Designing a helical minibinder against a putative pre-16S rRNA nuclease

A tryptophan flanked by two arginines, near the end of a helix, marks the binding site on this putative pre-16S rRNA nuclease from Gammaproteobacteria. Beside it lie strands and loops that mix nonpolar and charged side chains. The binder is a 70-residue miniprotein that meets this surface with two helices. All structures and changes in binding described here come from computation, and none has been measured.

Target sequence: MNSENISTPKILLGFDFGMKRIGVAVGQTITRTARPVATLQAKDGLPQWNELEKLIKRWRPDALVVGIPLNMDGTEQKISAQARQFAELLRERCKLPVHEMDERLTTRDARERLFTQGGFKALQDGQVDKVAAQLILQNWFAAKLDH

Starting binder: PNITEEELFEQVIELILSVKRGRSALYDARGDMSEEEYARERRRLERKYRRGLRRLLRIDRELERERAAQ

Predicted starting complex, target first:
Amino acid sequence: MNSENISTPKILLGFDFGMKRIGVAVGQTITRTARPVATLQAKDGLPQWNELEKLIKRWRPDALVVGIPLNMDGTEQKISAQARQFAELLRERCKLPVHEMDERLTTRDARERLFTQGGFKALQDGQVDKVAAQLILQNWFAAKLDH
Amino acid sequence: PNITEEELFEQVIELILSVKRGRSALYDARGDMSEEEYARERRRLERKYRRGLRRLLRIDRELERERAAQ
């Protein structure tokens, strides 16, 4: 598969990495929109791979995006290294291009967006994780497609 | 427009997947075709994709205009 830039029509999965839960969203480059689709349970940052493979089979993405949670000054934190390790495992297991996206405050923005839409009830059931993944894809589209 | 933003998203995904399925099926069948037949069928598939894409992008612009008029 040709690994072109994102200007080619593509489907992508975005990931909001966490040690216990990993949020997943799907997006596409034609209208540059994304939707939350799942929250994967994780043990020490390792997802249930059969569940991840089901998502790959359903959506058949052309590339993956992993958010890298950095400090506000752009420096690494412990979870940053674990997110990069997750991205590398995805490259090996899925055989797809994996992009790393600098993210700061995406989880906070997801919580605020959900609360504005539906109060404390909207913050339950893993919704924050998958909306954070949606924001990661939206930010990636804005950063990579608008130049 | 006759569809919602969520329906548009789903149709865009389906268009992309449908073209991928068509390309895969055509590639798998190429041994039963002349080079000219394969090229012709490939062009037909790509035209169908481009038509679908233009339709969905027109709907996307119509939805954007409706939001801006609110």

In the starting model, the binder's first helix lays F9, V12, I13, I16 and L17 across a surface that includes target I11, V26, Q28, I30 and W59. At one end of this row, binder E5 and E6 engage target R35, and at the other, binder K20 meets target R60 and D62. The second helix rests against target I30 and T31. Each round makes one mutation in the working design, the best sequence so far, and is judged against it.

Round 1. Changing L to V at position 53, in the binder's second helix, is expected to enhance affinity. Both residues lie against target I30, so the gain involves no new partner. The shorter valine may fit more comfortably beside this loop isoleucine while keeping the contact nonpolar. V53 enters the working design.

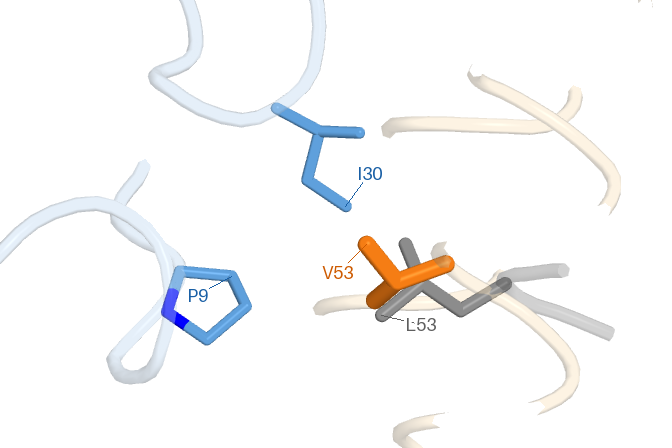
L to V at position 53 near target P9 and I30, with the old side chain in gray, the new one in orange and target residues in blue. These views use one predicted model apiece and draw its polar contacts as dashes; the text goes by what most predictions agree on, which may be fewer bonds.

Round 2. The mutation S to D at position 24, in the first helix, is also expected to enhance affinity. Serine has no lasting contact with the target, whereas aspartate forms a salt bridge with target R60. This pairing of opposite charges at the edge of the interface is the likely source of the gain, and D24 is kept.

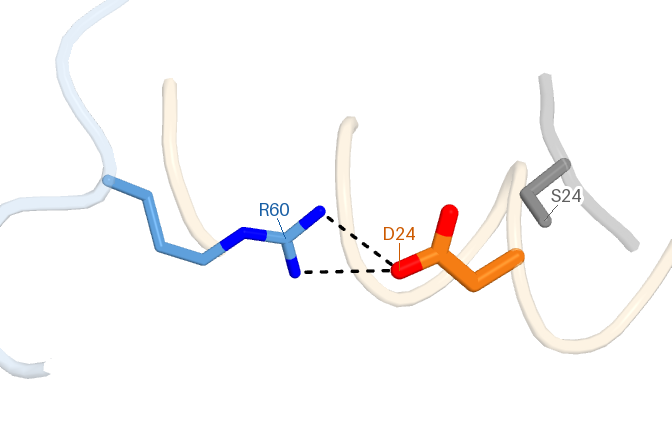
S to D at position 24, with target R60.

Round 3. With I to M at position 13, predicted affinity is essentially unchanged. Methionine covers target I11, Q28 and W59 just as isoleucine does, although binder L17 loses its contact with target R60. This spot in the first helix appears to accept either a branched or a flexible nonpolar side chain. The working design retains I13.

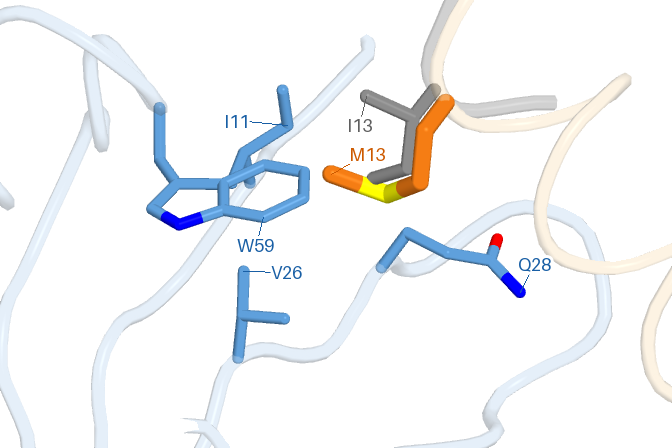
I to M at position 13, among target I11, V26, Q28 and W59.

Round 4. Replacing F with I at position 9 is expected to reduce affinity sharply. The phenylalanine projects from the first helix onto target V26, Q28, T33, A34 and R35, and with isoleucine the binder can no longer be placed reliably. A short, branched side chain probably cannot cover the area spanned by a flat ring. F9 stays.

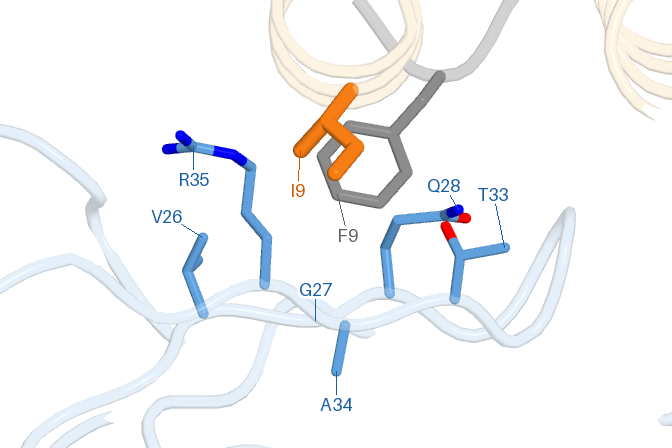
F to I at position 9, with target V26, Q28, T33, A34 and R35.

Round 5. The change of R to Y at position 42, in the second helix, should leave predicted affinity about where it is. Arginine makes no regular contact with the target, and tyrosine only grazes target I6 near the N-terminus. The position seems too peripheral for a ring to add much, and the mutation is not adopted.

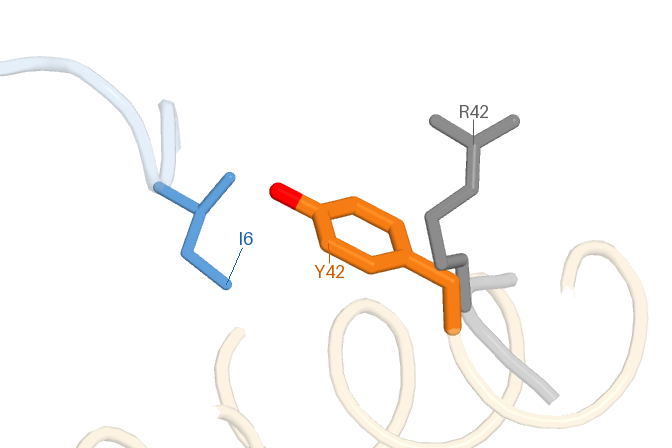
R to Y at position 42, near target I6.

Round 6. A large reduction in affinity is expected from F to R at position 9. The ring's contacts with the target strands give way to a complex with no dependable arrangement. Arginine has ample length, but it plausibly suffers from bringing a positive charge into a partly nonpolar patch bordered by target R35. It is discarded.

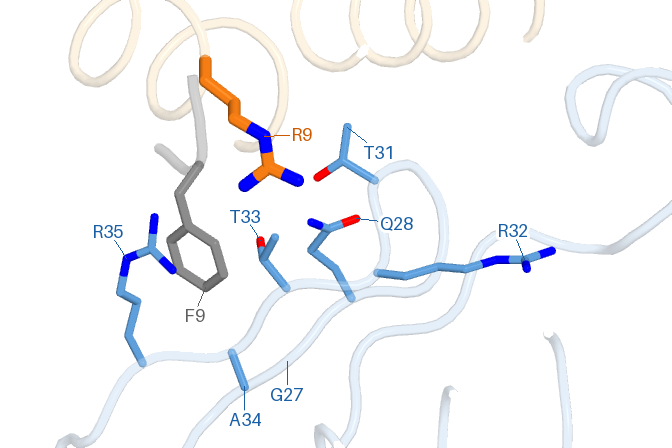
F to R at position 9, superposed on the earlier design's pose, with target Q28, T31, R32, T33, A34 and R35.

Round 7. Reversing a charge, K to E at position 20, is expected to have little effect on affinity. Lysine lies along target R60, hydrogen bonds to its backbone and forms a salt bridge with target D62. Glutamate instead makes a salt bridge with R60 while sitting close to the like charge of D62. Because this loop offers both signs of charge, one pairing can apparently substitute for the other. K20 remains.

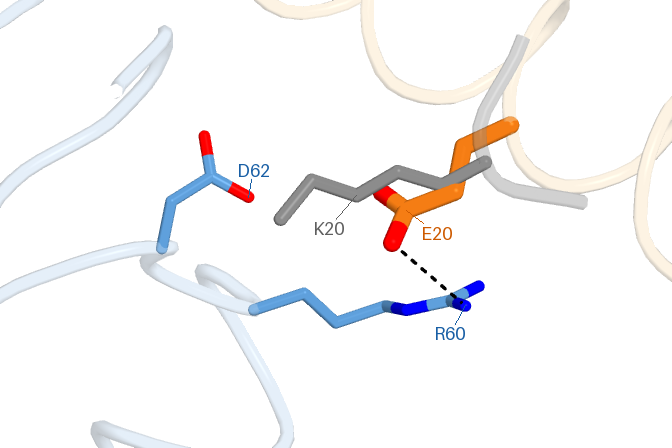
K to E at position 20, beside target R60 and D62.

Round 8. Mutating F to Q at position 9 is expected to reduce affinity severely. No well-defined binding mode replaces the one in which the ring covers target V26 and its neighbors. Glutamine carries no charge, which suggests that the loss of the broad nonpolar face is damaging even without repulsion from target R35. The working design is unaltered.

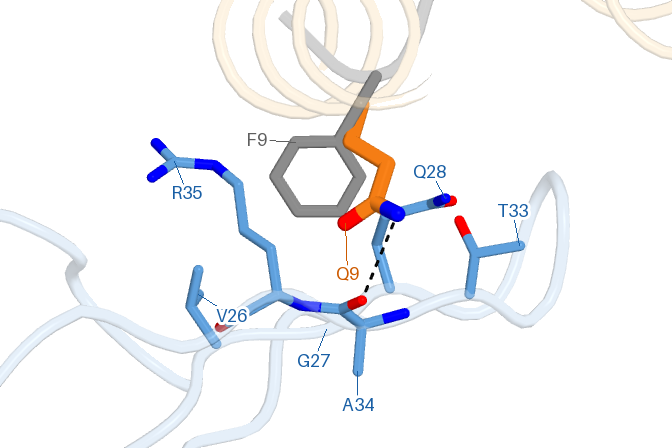
F to Q at position 9, with target V26, Q28, T33, A34 and R35.

Round 9. Restoring the starting residue, V to L at position 53, is expected to reduce affinity. Target I30 is again the partner for both side chains, so the contacts alone do not explain the difference. The preference for valine nevertheless holds with D24 present, consistent with a better fit for the smaller residue. V53 is retained.

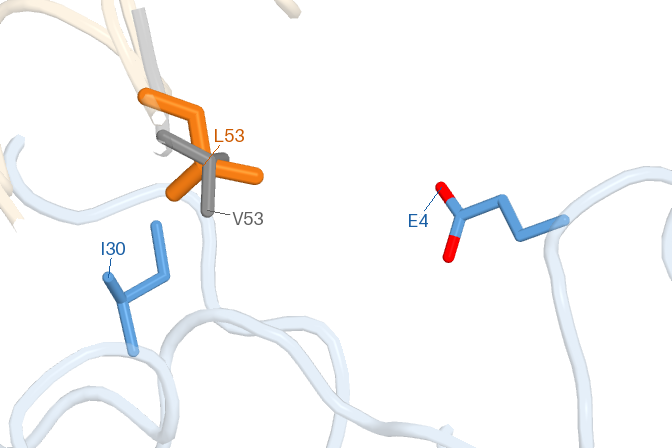
V to L at position 53, near target E4 and I30.

Round 10. For F to V at position 9, the expectation is a steep reduction in affinity. The model cannot settle on a position for the binder once the ring is gone from the target strands. Valine shares the branching of isoleucine and is smaller still, so it presumably leaves much of the patch uncovered. The mutation is dropped.

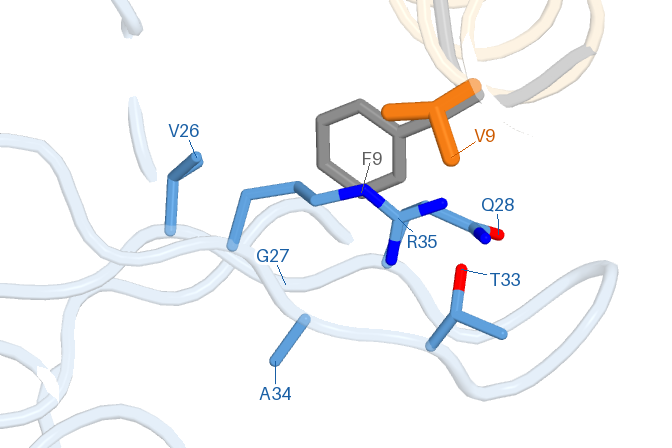
F to V at position 9, superposed on the earlier design's pose, with target V26, Q28, T33, A34 and R35.

Round 11. The mutation F to W at position 9 is expected to reduce affinity, though less than the earlier replacements here. Tryptophan preserves the contacts with target V26, Q28, T33, A34 and R35. Elsewhere, binder E5 loses its hydrogen bond to the backbone of target R35, and binder L17 leaves target R60. An aromatic face seems to hold the complex together, but the larger ring may shift the helix. Phenylalanine is kept.

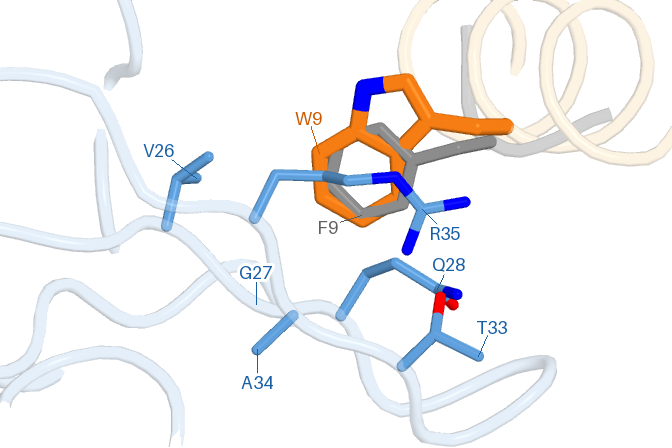
F to W at position 9, with target V26, Q28, T33, A34 and R35.

Round 12. Exchanging F for L at position 9 is expected to reduce affinity greatly. Leucine is a common stand-in for phenylalanine, yet it too yields no trustworthy placement on the target. Only the aromatic residues have maintained a defined complex, which implies that this patch needs a flat ring as well as hydrophobicity. F9 again stays.

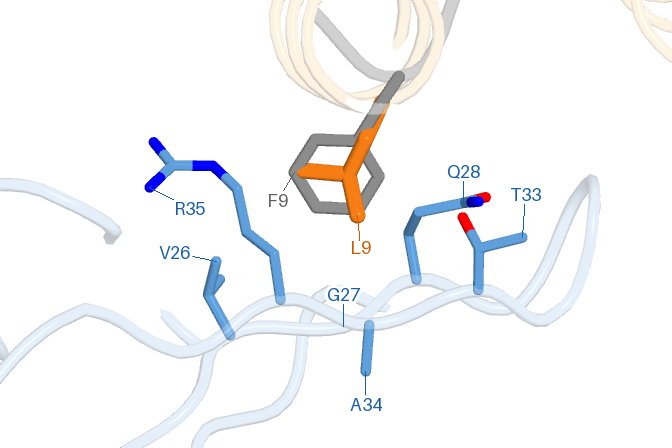
F to L at position 9, with target V26, Q28, T33, A34 and R35.

Round 13. Affinity is expected to be reduced by R to W at position 21, in the first helix. Arginine only brushes target R60, and tryptophan finds no consistent partner. So faint a contact hardly accounts for the loss, and the cause may lie in exposing a large nonpolar ring where a soluble, helix-favoring residue had been. R21 is retained.

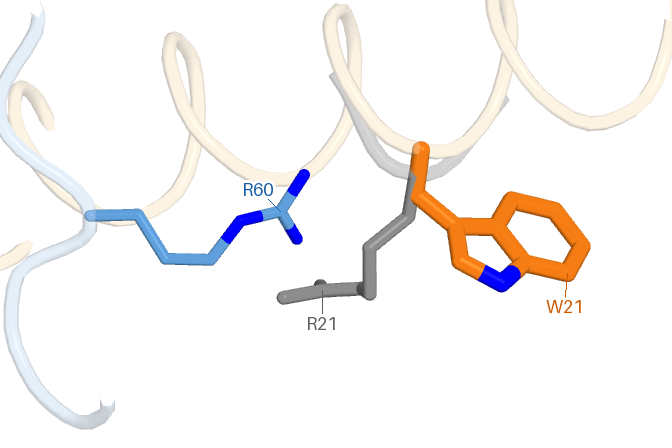
R to W at position 21, near target R60.

Round 14. Introducing L to W at position 8, in the first helix, is expected to reduce affinity substantially. Leucine scarcely reaches target T31, whereas tryptophan presses against it, and binder E10 gains a salt bridge with target R58. However, binder F9 loses target T33, binder L57 loses target I30, and the salt bridge from binder D24 to target R60 breaks. Changes so widely spread suggest that the added bulk tilts the binder out of its seat. L8 remains.

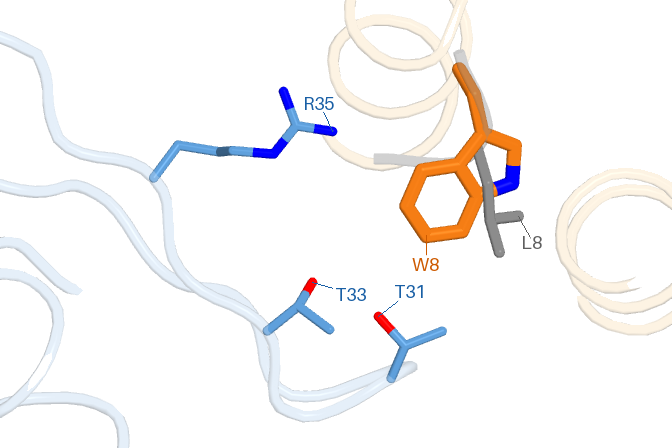
L to W at position 8, with target T31, T33 and R35.

Round 15. The polar substitution L to Q at position 17 is expected to reduce affinity. Leucine, in the first helix, rests on target I11 and R60. Glutamine keeps I11 and hydrogen bonds to the backbone of target W59, but it gives up R60, and binder E5 loses its hydrogen bond to target R35. The new bond probably does not repay the lost nonpolar contact and the cost of stripping water from an amide. Leucine stays in place.

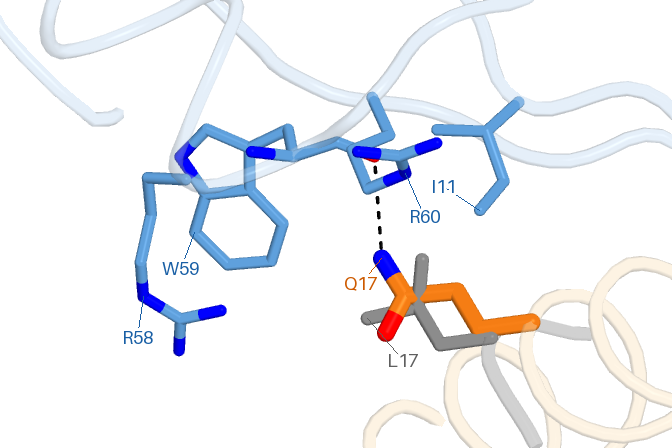
L to Q at position 17, among target I11, R58, W59 and R60.

Round 16. Changing Y to Q at position 49, in the second helix, is expected to enhance affinity. Tyrosine makes only glancing contact with target E4 and I30, while glutamine settles against target P9. The slimmer, more flexible side chain may suit this loop better than a ring does. Binder E5 again loses its hydrogen bond to target R35, so that bond appears dispensable. Q49 joins the working design.

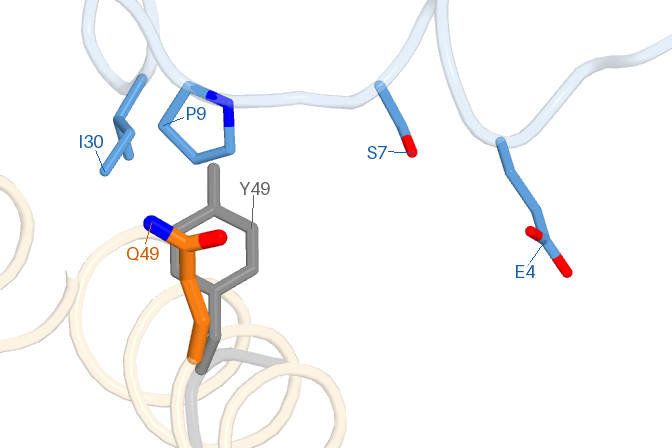
Y to Q at position 49, with target E4, S7, P9 and I30.

Round 17. No appreciable change in affinity is expected from V to N at position 12, in the first helix. Asparagine keeps valine's contacts with target Q28 and I30 and adds a hydrogen bond to target T31. Binder I16 also reaches target K10, and binder L56 reaches target I30. These additions may simply offset the cost of partly burying a polar group. V12 is kept.

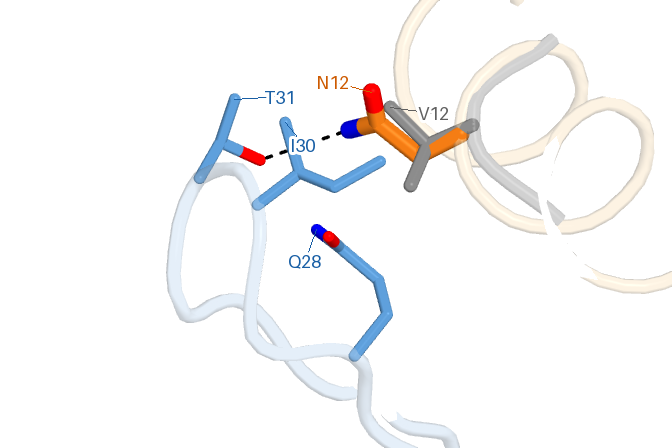
V to N at position 12, with target Q28, I30 and T31.

Round 18. The mutation K to W at position 20 is expected to reduce affinity by a wide margin. Lysine lies against target R60 and pairs with target D62, but tryptophan makes only marginal contact with either. Binder E6 also stops packing against target R35. Since glutamate is tolerated here, the position seems to need a flexible, charged side chain able to pair with one of the two loop residues. K20 is retained.

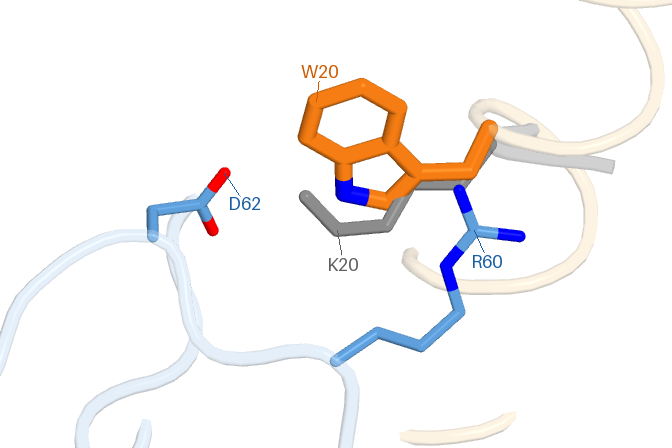
K to W at position 20, beside target R60 and D62.

The best design overall is the one reached in round 16, which combines L to V at position 53, S to D at position 24 and Y to Q at position 49. Its interface is modelled with confidence, and its predicted affinity is far higher than that of the starting binder.

Final binder: PNITEEELFEQVIELILSVKRGRDALYDARGDMSEEEYARERRRLERKQRRGVRRLLRIDRELERERAAQ

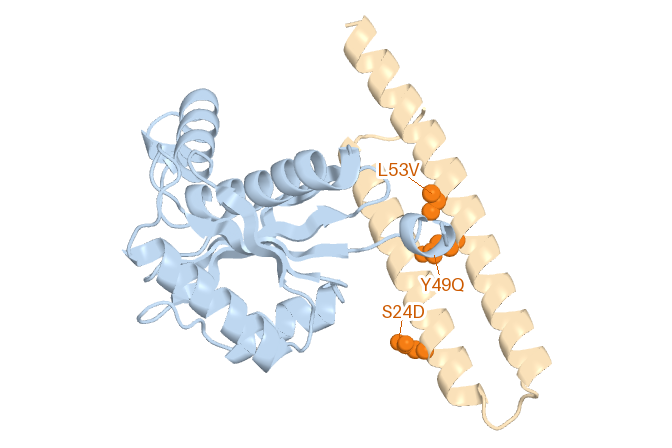
The final complex, with the target in pale blue, the binder in pale orange and the side chains that differ from the start as orange spheres.

For this target, the predictions favor a helix anchored by phenylalanine at binder position 9, over target V26, Q28 and T33 to R35. Tryptophan is a poorer fit, and none of the nonaromatic residues tried can take its place. Binder positions 12, 13, 16 and 17 extend the interface across target I11, I30 and W59 with mid-sized nonpolar side chains. Methionine is tolerated at 13 and asparagine at 12, but leucine is preferred to glutamine at 17.

Around this core, the predictions favor a charged residue at binder position 20 and aspartate at 24, facing the target loop that bears R60 and D62. At the other end, binder E6 pairs with target R35, although it is never varied. The second helix does best with valine at 53 against target I30 and glutamine at 49 against target P9, alongside the untested L57 and D60. Extra bulk at the margins is best avoided, since tryptophan at binder position 8, 20 or 21 is expected to reduce affinity.